Refining a helical minibinder against a Bacillaceae anti-anti-sigma factor

The target is an anti-anti-sigma factor from Bacillaceae, and the sequence used may represent only one domain of the protein. The site considered here lies toward its C-terminal end, where helices and adjoining loops present a mixture of nonpolar and charged side chains.

Target sequence: MNKISIVAKYLTDNSELLAIKIVDDILQRLEIELPKEELTYYNGVYKEFIEFLAESITLNENKVPHGFIEMSKKNGERQAALKGRISSMIGRYPAIRLGFIEQITKISTEHGLSTEDTVTLNKTVSYMLDVSVTETILAFERQTDNLLDEREREINEKQRAINELSAPIVPIQDGIAILPLIGSVDSERVEHILNKVLPDIPRLKVEYLIIDFSGIVTINTDVARHLFRVYDVLRLLGINVLFTGIRPDLATKAISGGIDFSSIKTFANVKQAIENIK

Starting binder, 65 residues: SRRRRRRRRMTKKERKLEERLPRLYKEAFKAASKQIKKNGENSEEFDEKLEKLRKEVKEVKRKLQ

A model of the two together, with the target as the first chain:
């Protein structure tokens, strides 16, 4: 049995005690203390690390056992779930590396390993630590991607609910109705108005439609242009369209979008628009 | 009574014509929605479709008078 096989057996047989010793050394280098639950967890992680190291050094290649990769993924996912900073997790690795190098060199010397074998053993340790760093980074990236997807889905659900709660066309007198625009109007809101709101016009027997802009918080130039295209369609279908509540800043954006207000009946408020119809 | 006179006296034929209007309006607004999504591409096709729908709406309204 060669000296490397003897060291591999020593690592396996003493993995629990060596893990405790290495974790203690790492904590001293970092000048931190851990709760018992965390200390027990890391003693277990580094016990397994040492056992995989023993398995890896009996292989003739720079390869790690598949079980180590799975352990590294699980530990990385645990670290990401604790909502710590990735920089804090990665920042511990210099101390971890030094602790392992010191202990492995001591074991190599005690078992009479050559300088070449000691370097090979420490290269294996360093490679395994790099795998652990990589899997930790990947776990944080997956968590971030999942969070972004959840946020996008939540935004879409809220926008859909806003569209469903948007005021329908509001009849106020025979042949007269109001379409109030409240809040922010984006392209999805305009599409909803076109496909779900305006088709009710014939059922409601609307002859005059007042589009009231007084409740608008924001609108961009492209959306303003699309709303005025809606005006053109309504006019061509025989609906008399009146605009109310257009503020100067909205009028400026509409002009920048190529809208000609000279042909459009506009009023300060709904009351004035109704008075003009009569 | 008097307030319901027109609705109650619509013929079956007039009721079917009135039911066409929502479909025509919906088709016009759907065409407008497609035009907006294309940023104005195919505007000649859109104009032709809208003019056809305008004529159909005008004819239905005339028959309901």
């Amino acid at each position: 049995m060669n000296k490397i096989s003897i060291v591999a057996k020593y690592l396996t047989d003493n993995s629990e005690l060596l893990a405790i010793k290495i974790v203690d050394d790492i904590l001293q280098r970092l000048e931190i203390e851990l709760p018992k639950e965390e200390l027990t967890y890391y003693n277990g992680v580094y016990k397994e690390f040492i056992e995989f190291l023993a398995e890896s050094i009996t292989l003739n290649e720079n390869k790690v056992p598949h079980g180590f990769i799975e352990m590294s993924k699980k530990n990385g996912e645990r670290q990401a779930a604790l909502k710590g900073r990735i920089s804090s997790m990665i920042g511990r690795y210099p101390a971890i590396r030094l602790g392992f190098i010191e202990q492995i060199t001591k074991i190599s010397t005690e078992h009479g390993l050559s300088t070449e074998d000691t370097v090979t053993l420490n290269k294996t340790v360093s490679y395994m630590l790099d795998v652990s760093v990589t899997e930790t980074i990947l776990a944080f990236e997956r968590q971030t991607d999942n969070l972004l997807d959840e946020r996008e889905r939540e935004i879409n659900e809220k926008q859909r609910a806003i569209n469903e709660l948007s005021a329908p066309i509001v009849p106020i007198q025979d042949g007269i109705a109001i379409l109030p625009l409240i809040g922010s109007v984006d392209s999805e809101r305009v599409e909803h108005i076109l496909n779900k709101v305006l088709p009710d016009i014939p059922r409601l027997k609307v002859e005059y439609l007042i589009i009231d802009f007084s409740g608008i918080v924001t609108i961009n130039t492209d959306v303003a242009r699309h709303l005025f295209r809606v005006y053109d369609v309504l006019r061509l279908l025989g609906i008399n369209v009146l605009f109310t509540g257009i503020r100067p800043d909205l009028a400026t954006k509409a002009i920048s979008g190529g809208i000609d207000f000279s042909s459009i009946k506009t009023f300060a408020n709904v009351k004035q628009a109704i008075e003009n119809i009569k | 009574s008097r307030r319901r006179r027109r609705r109650r006296r619509m013929t079956k034929k007039e009721r079917k014509l009135e039911e066409r209007l929502p479909r025509l309006y919906k088709e016009a607004f759907k065409a407008a929605s497609k035009q907006i999504k294309k940023n104005g591409e195919n505007s000649e096709e859109f104009d032709e479709k809208l003019e056809k729908l305008r004529k159909e709406v005008k004819e239905v309204k005339r028959k309901l008078q």

All structures and effects described here were computed, and none was confirmed by experiment. In each round, a script made one or two substitutions in the baseline, meaning the best design up to that point. The starting binder, which could not be placed on the target with confidence, served as the first baseline.

1. For S33->A, predicted binding to the target was higher. The model now settled on a binding arrangement, with A33 in the binder's second helix resting against target L194. Alanine lacks the hydroxyl of serine and favors helix formation, so it may have both suited the nonpolar leucine and steadied the helix. With no reliable earlier pose to compare, the two effects could not be separated. The substitution was carried forward.

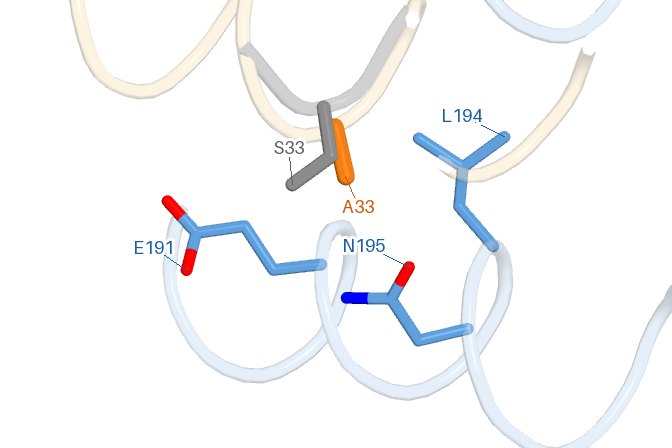
S33->A is shown near target E191, L194 and N195, with the old side chain in gray, the new one in orange and target residues in blue. Each close-up shows one of several predicted models, with close polar atoms joined by dashes; the text follows the consensus of the predictions, so the two can differ.

2. As long as R2->W and P22->E were included, the binder was predicted to outbind the baseline. In the first helix, R2 had made no consistent contact, whereas W2 lay against target D174, K205 and E207 and formed a hydrogen bond with E207. In the second helix, E22 touched target P202 just as P22 had, but removing a proline may have made that helix more regular. Binder K61 also gained a hydrogen bond to the backbone of target L237. Neither substitution could be credited separately, and both were kept.

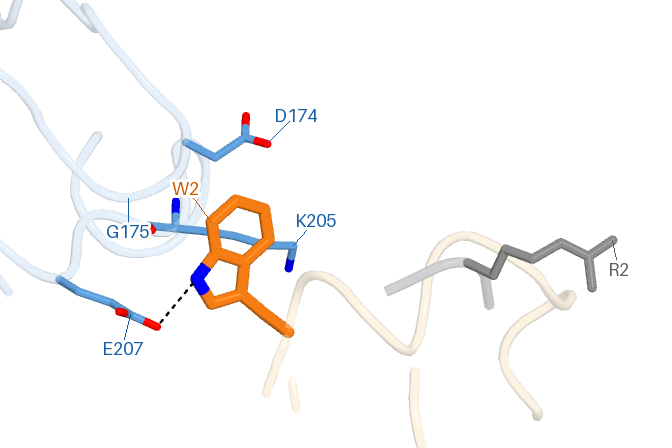
R2->W is shown near target D174, G175, K205 and E207, with the old binder laid onto the new pose.

3. If the binder took on E18->W and K61->V, its engagement with the target was expected to be severely impaired. E18, in the second helix, had formed a salt bridge with target K205, and the uncharged tryptophan merely leaned on that lysine. In the third helix, valine could not replace the hydrogen bond from K61 to the backbone of target L237 and found no lasting contact. Binder W2 also lost touch with target D174. Giving up two polar interactions probably caused the decline, although their shares were unknown. The pair was discarded.

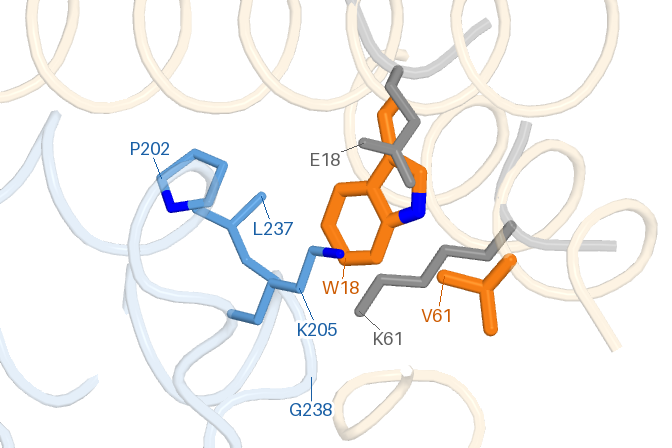
E18->W and K61->V are shown with target P202, K205, L237 and G238.

4. On the matter of W2->F, predicted binding was essentially unaffected. Phenylalanine kept none of the tryptophan's contacts with target D174, K205 and E207, including the hydrogen bond. Since these vanished at no evident cost, they probably contributed little, which hinted that P22->E had mattered more in round 2. The baseline kept W2.

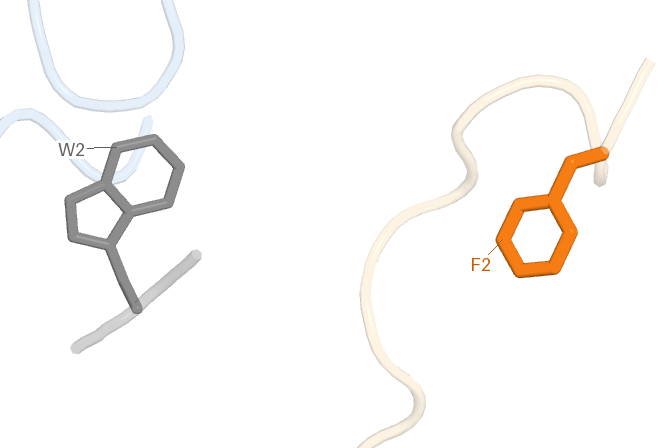
W2->F is shown with the old binder laid onto the new pose and no target residue close enough to be drawn.

5. For A28->M, computed binding was much lower. The small A28 side chain in the second helix had sat against target L237, and with methionine there the binder no longer had a reliable pose. Both residues are nonpolar, so size was the likely problem: a long side chain may have kept the helix from approaching closely. A28 stayed.

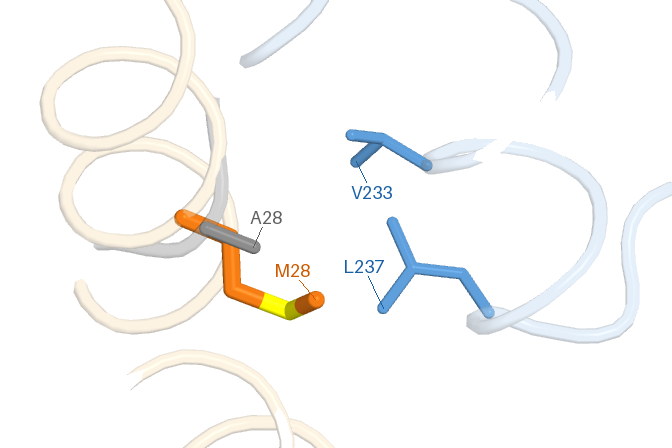
A28->M is shown beside target V233 and L237.

6. With Y25->M included, the binder was expected to outperform the baseline. Y25, in the second helix, had touched target I201, P202, L237 and I239 and formed a hydrogen bond to the L237 backbone. Methionine retained the packing on P202, L237 and I239 but gave up the rest, and binder W2 lost its contact with target D174. These losses did not explain the gain, though a flexible nonpolar chain may have fitted the patch more comfortably than a rigid ring. M25 joined the baseline.

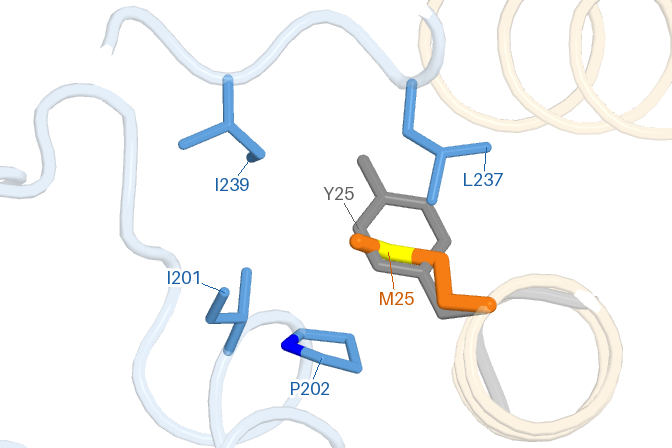
Y25->M is shown among target I201, P202, L237 and I239.

7. If the binder took on F29->M and L50->M, its modelled engagement was greatly weakened. F29, in the second helix, had nestled among target L194, L198, P199, V233, L234 and L237, while L50 in the third helix covered target V233 and L236. The variant could not be positioned with confidence. Methionine preserved the nonpolar character of both positions, so their shapes probably mattered, but either change could have been responsible. Neither was retained.

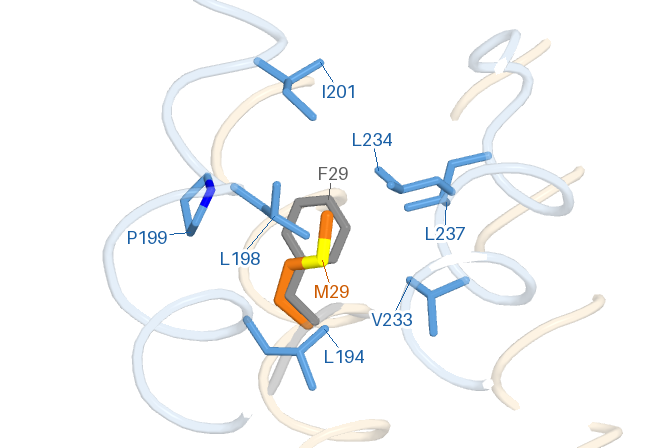
F29->M is shown with target L194, L198, P199, I201, V233, L234 and L237.

8. On the matter of F29->W and R54->V, predicted binding suffered badly. W29 kept most of the phenylalanine's neighbors, exchanged target L237 for V230 and formed a hydrogen bond to the backbone of target L194. V54, in the third helix, still touched target L236 as the arginine had. However, the binder shifted: its A32 gained target V233 and its I36 gained target L194 and R229, while its L21 left target P202 and its M25 left target L237 and I239. The larger ring may have levered the helix out of place, although the valine's part could not be excluded. The baseline was unchanged.

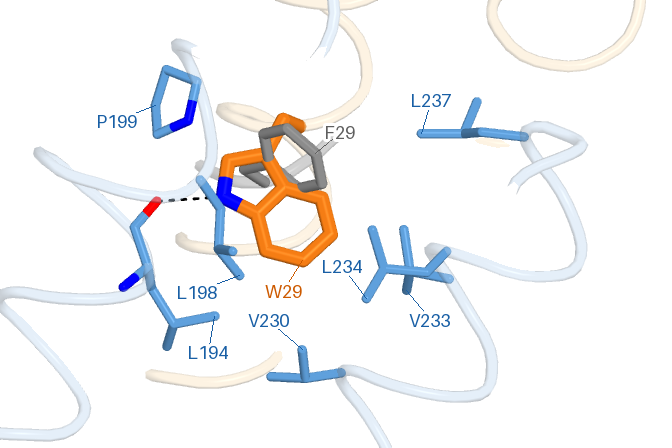
F29->W is shown among target L194, L198, P199, V230, V233, L234 and L237.

9. For F29->Y together with A33->S, predicted binding was far lower. The baseline had placed F29 in the target's nonpolar pocket and A33 on target L194, but the variant had no dependable pose. Each substitution added a hydroxyl facing a greasy surface, where it would probably shed water without finding a good partner. The second also reversed the change from round 1. Both were dropped.

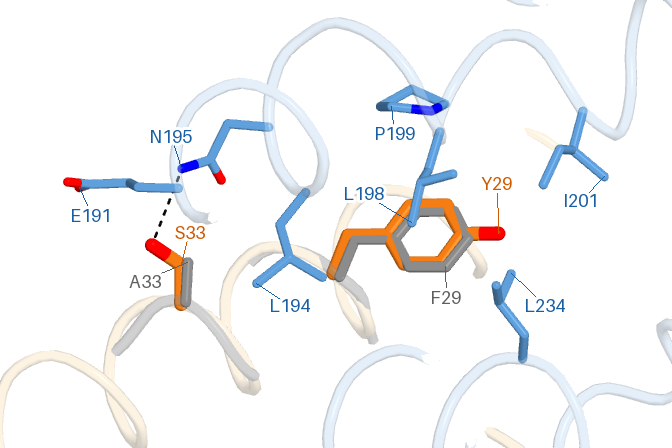
F29->Y and A33->S are shown with target E191, L194, N195, L198, P199, I201 and L234.

10. When F29->Y alone was included, the binder was predicted to underperform the baseline. Tyrosine touched the same target residues as phenylalanine, but binder L21 lost its contact with target P202. The extra hydroxyl may have been awkward to accommodate in the pocket. The decline was smaller than in round 9, indicating that serine at binder position 33 had added a penalty there. F29 remained.

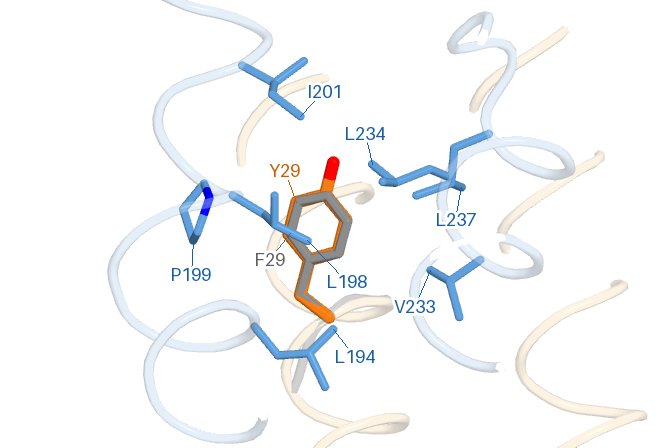
F29->Y is shown among target L194, L198, P199, I201, V233, L234 and L237.

11. If the binder took on K30->R, its engagement was expected to be preserved. At this second-helix position, lysine and arginine alike only grazed target N195. Binder W2 and R6 picked up contacts with target K205, without evident benefit. Exchanging one long, positive side chain for another at the rim probably altered little, and K30 was kept.

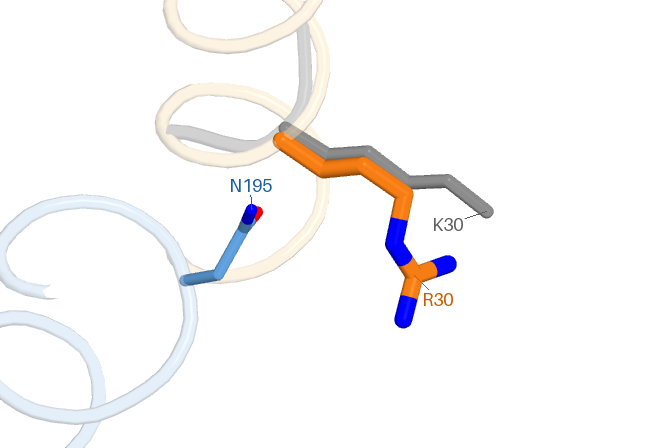
K30->R is shown beside target N195.

12. On the matter of K26->A and K34->D, predicted binding improved. Both positions lay in the second helix. K26 had only brushed target P199, whereas A26 packed against it, suggesting that a compact methyl group suited the proline ring. Neither K34 nor D34 made a persistent target contact, though the charge reversal could have acted indirectly on this strongly positive binder. The substitutions were not tested apart, and both entered the baseline.

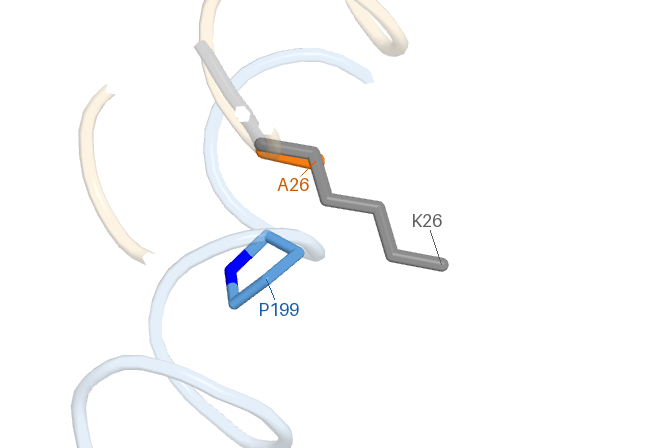
K26->A is shown beside target P199.

13. For R54->D, computed binding was sharply lower. Aspartate still touched target L236 from the third helix, as arginine had, so the contacts alone did not account for the drop. Arginine's long, partly nonpolar stem may have covered the leucine better, or its positive charge may have mattered. R54 stayed.

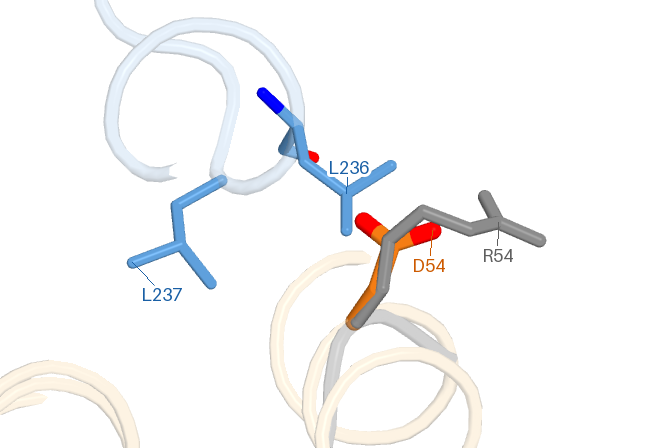
R54->D is shown near target L236 and L237.

14. With F29->M and R54->Y included, the binder was expected to fall far short of the baseline. F29 had filled the target's nonpolar pocket and R54 had rested on target L236, but the variant yielded no trustworthy pose. This was the second pairing in which M29 accompanied that result, which cast suspicion on it without isolating it. The pair was set aside.

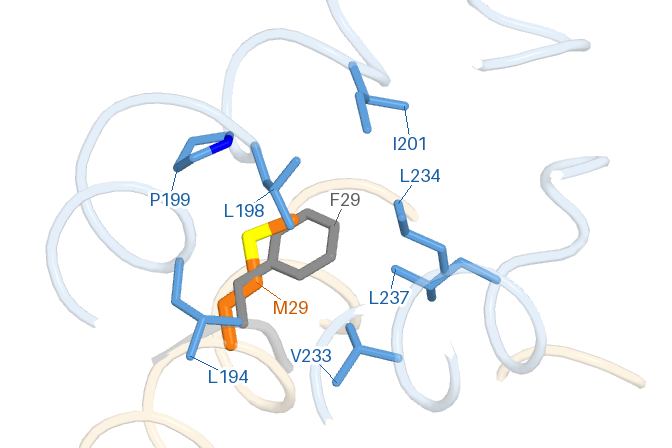
F29->M is shown with target L194, L198, P199, I201, V233, L234 and L237.

15. If the binder took on R9->P and K37->R, its predicted engagement was about the same. Binder position 9 lay in a loop and made no regular target contact with either side chain. In the second helix, K37 had packed against target E191, while R37 only skimmed it. Both positions were probably peripheral to the interface, and neither substitution was adopted.

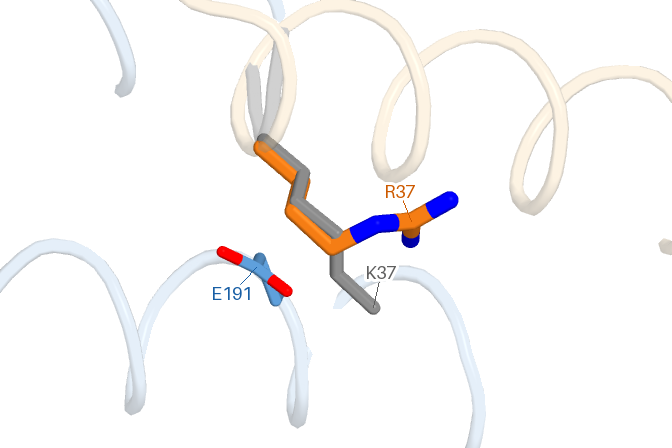
K37->R is shown beside target E191.

The best design overall was the one from round 12, carrying R2->W, P22->E, Y25->M, K26->A, S33->A and K34->D. It had a confidently modelled interface and was predicted to bind far better than the starting design.

Final binder: SWRRRRRRRMTKKERKLEERLERLMAEAFKAAADQIKKNGENSEEFDEKLEKLRKEVKEVKRKLQ

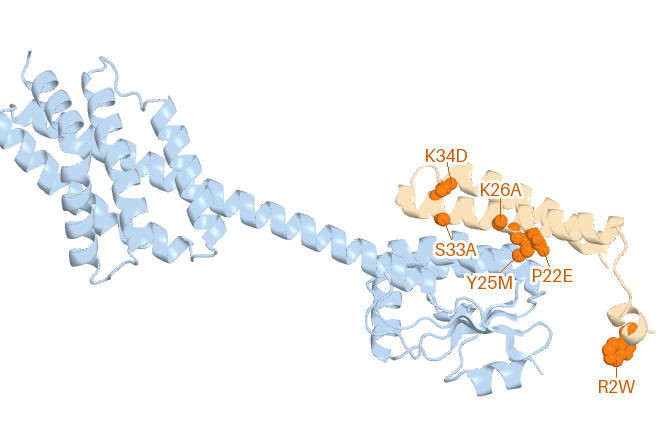
The final complex is shown with the target in pale blue, the binder in pale orange and the side chains that differ from the start as orange spheres.

Against this target, the predictions favored a helix laid closely along the nonpolar surface, centered on binder F29 in the pocket formed by target L194, L198, P199, V233, L234 and L237. Around it, they favored flexible M25 on target P202, L237 and I239, and small alanines at binder positions 28 and 33, facing target L237 and L194. Binder A26 on target P199 and glutamate in place of proline at binder position 22 were also preferred, though each only as part of a pair.

The neighboring helix supported this core with binder L50, R54 and V57 over target V233, L236 and L237. At the edges, the predictions favored retaining the salt bridge from binder E18 to target K205 and the hydrogen bond from binder K61 to the target L237 backbone, which were only tested together. Binder positions 2, 9, 30 and 37 tolerated the changes tried. The changes to avoid, by these predictions, were added bulk at binder position 28, a hydroxyl at 29 or 33, and aspartate at 54. Every design that replaced binder F29 or R54 was predicted to bind less well.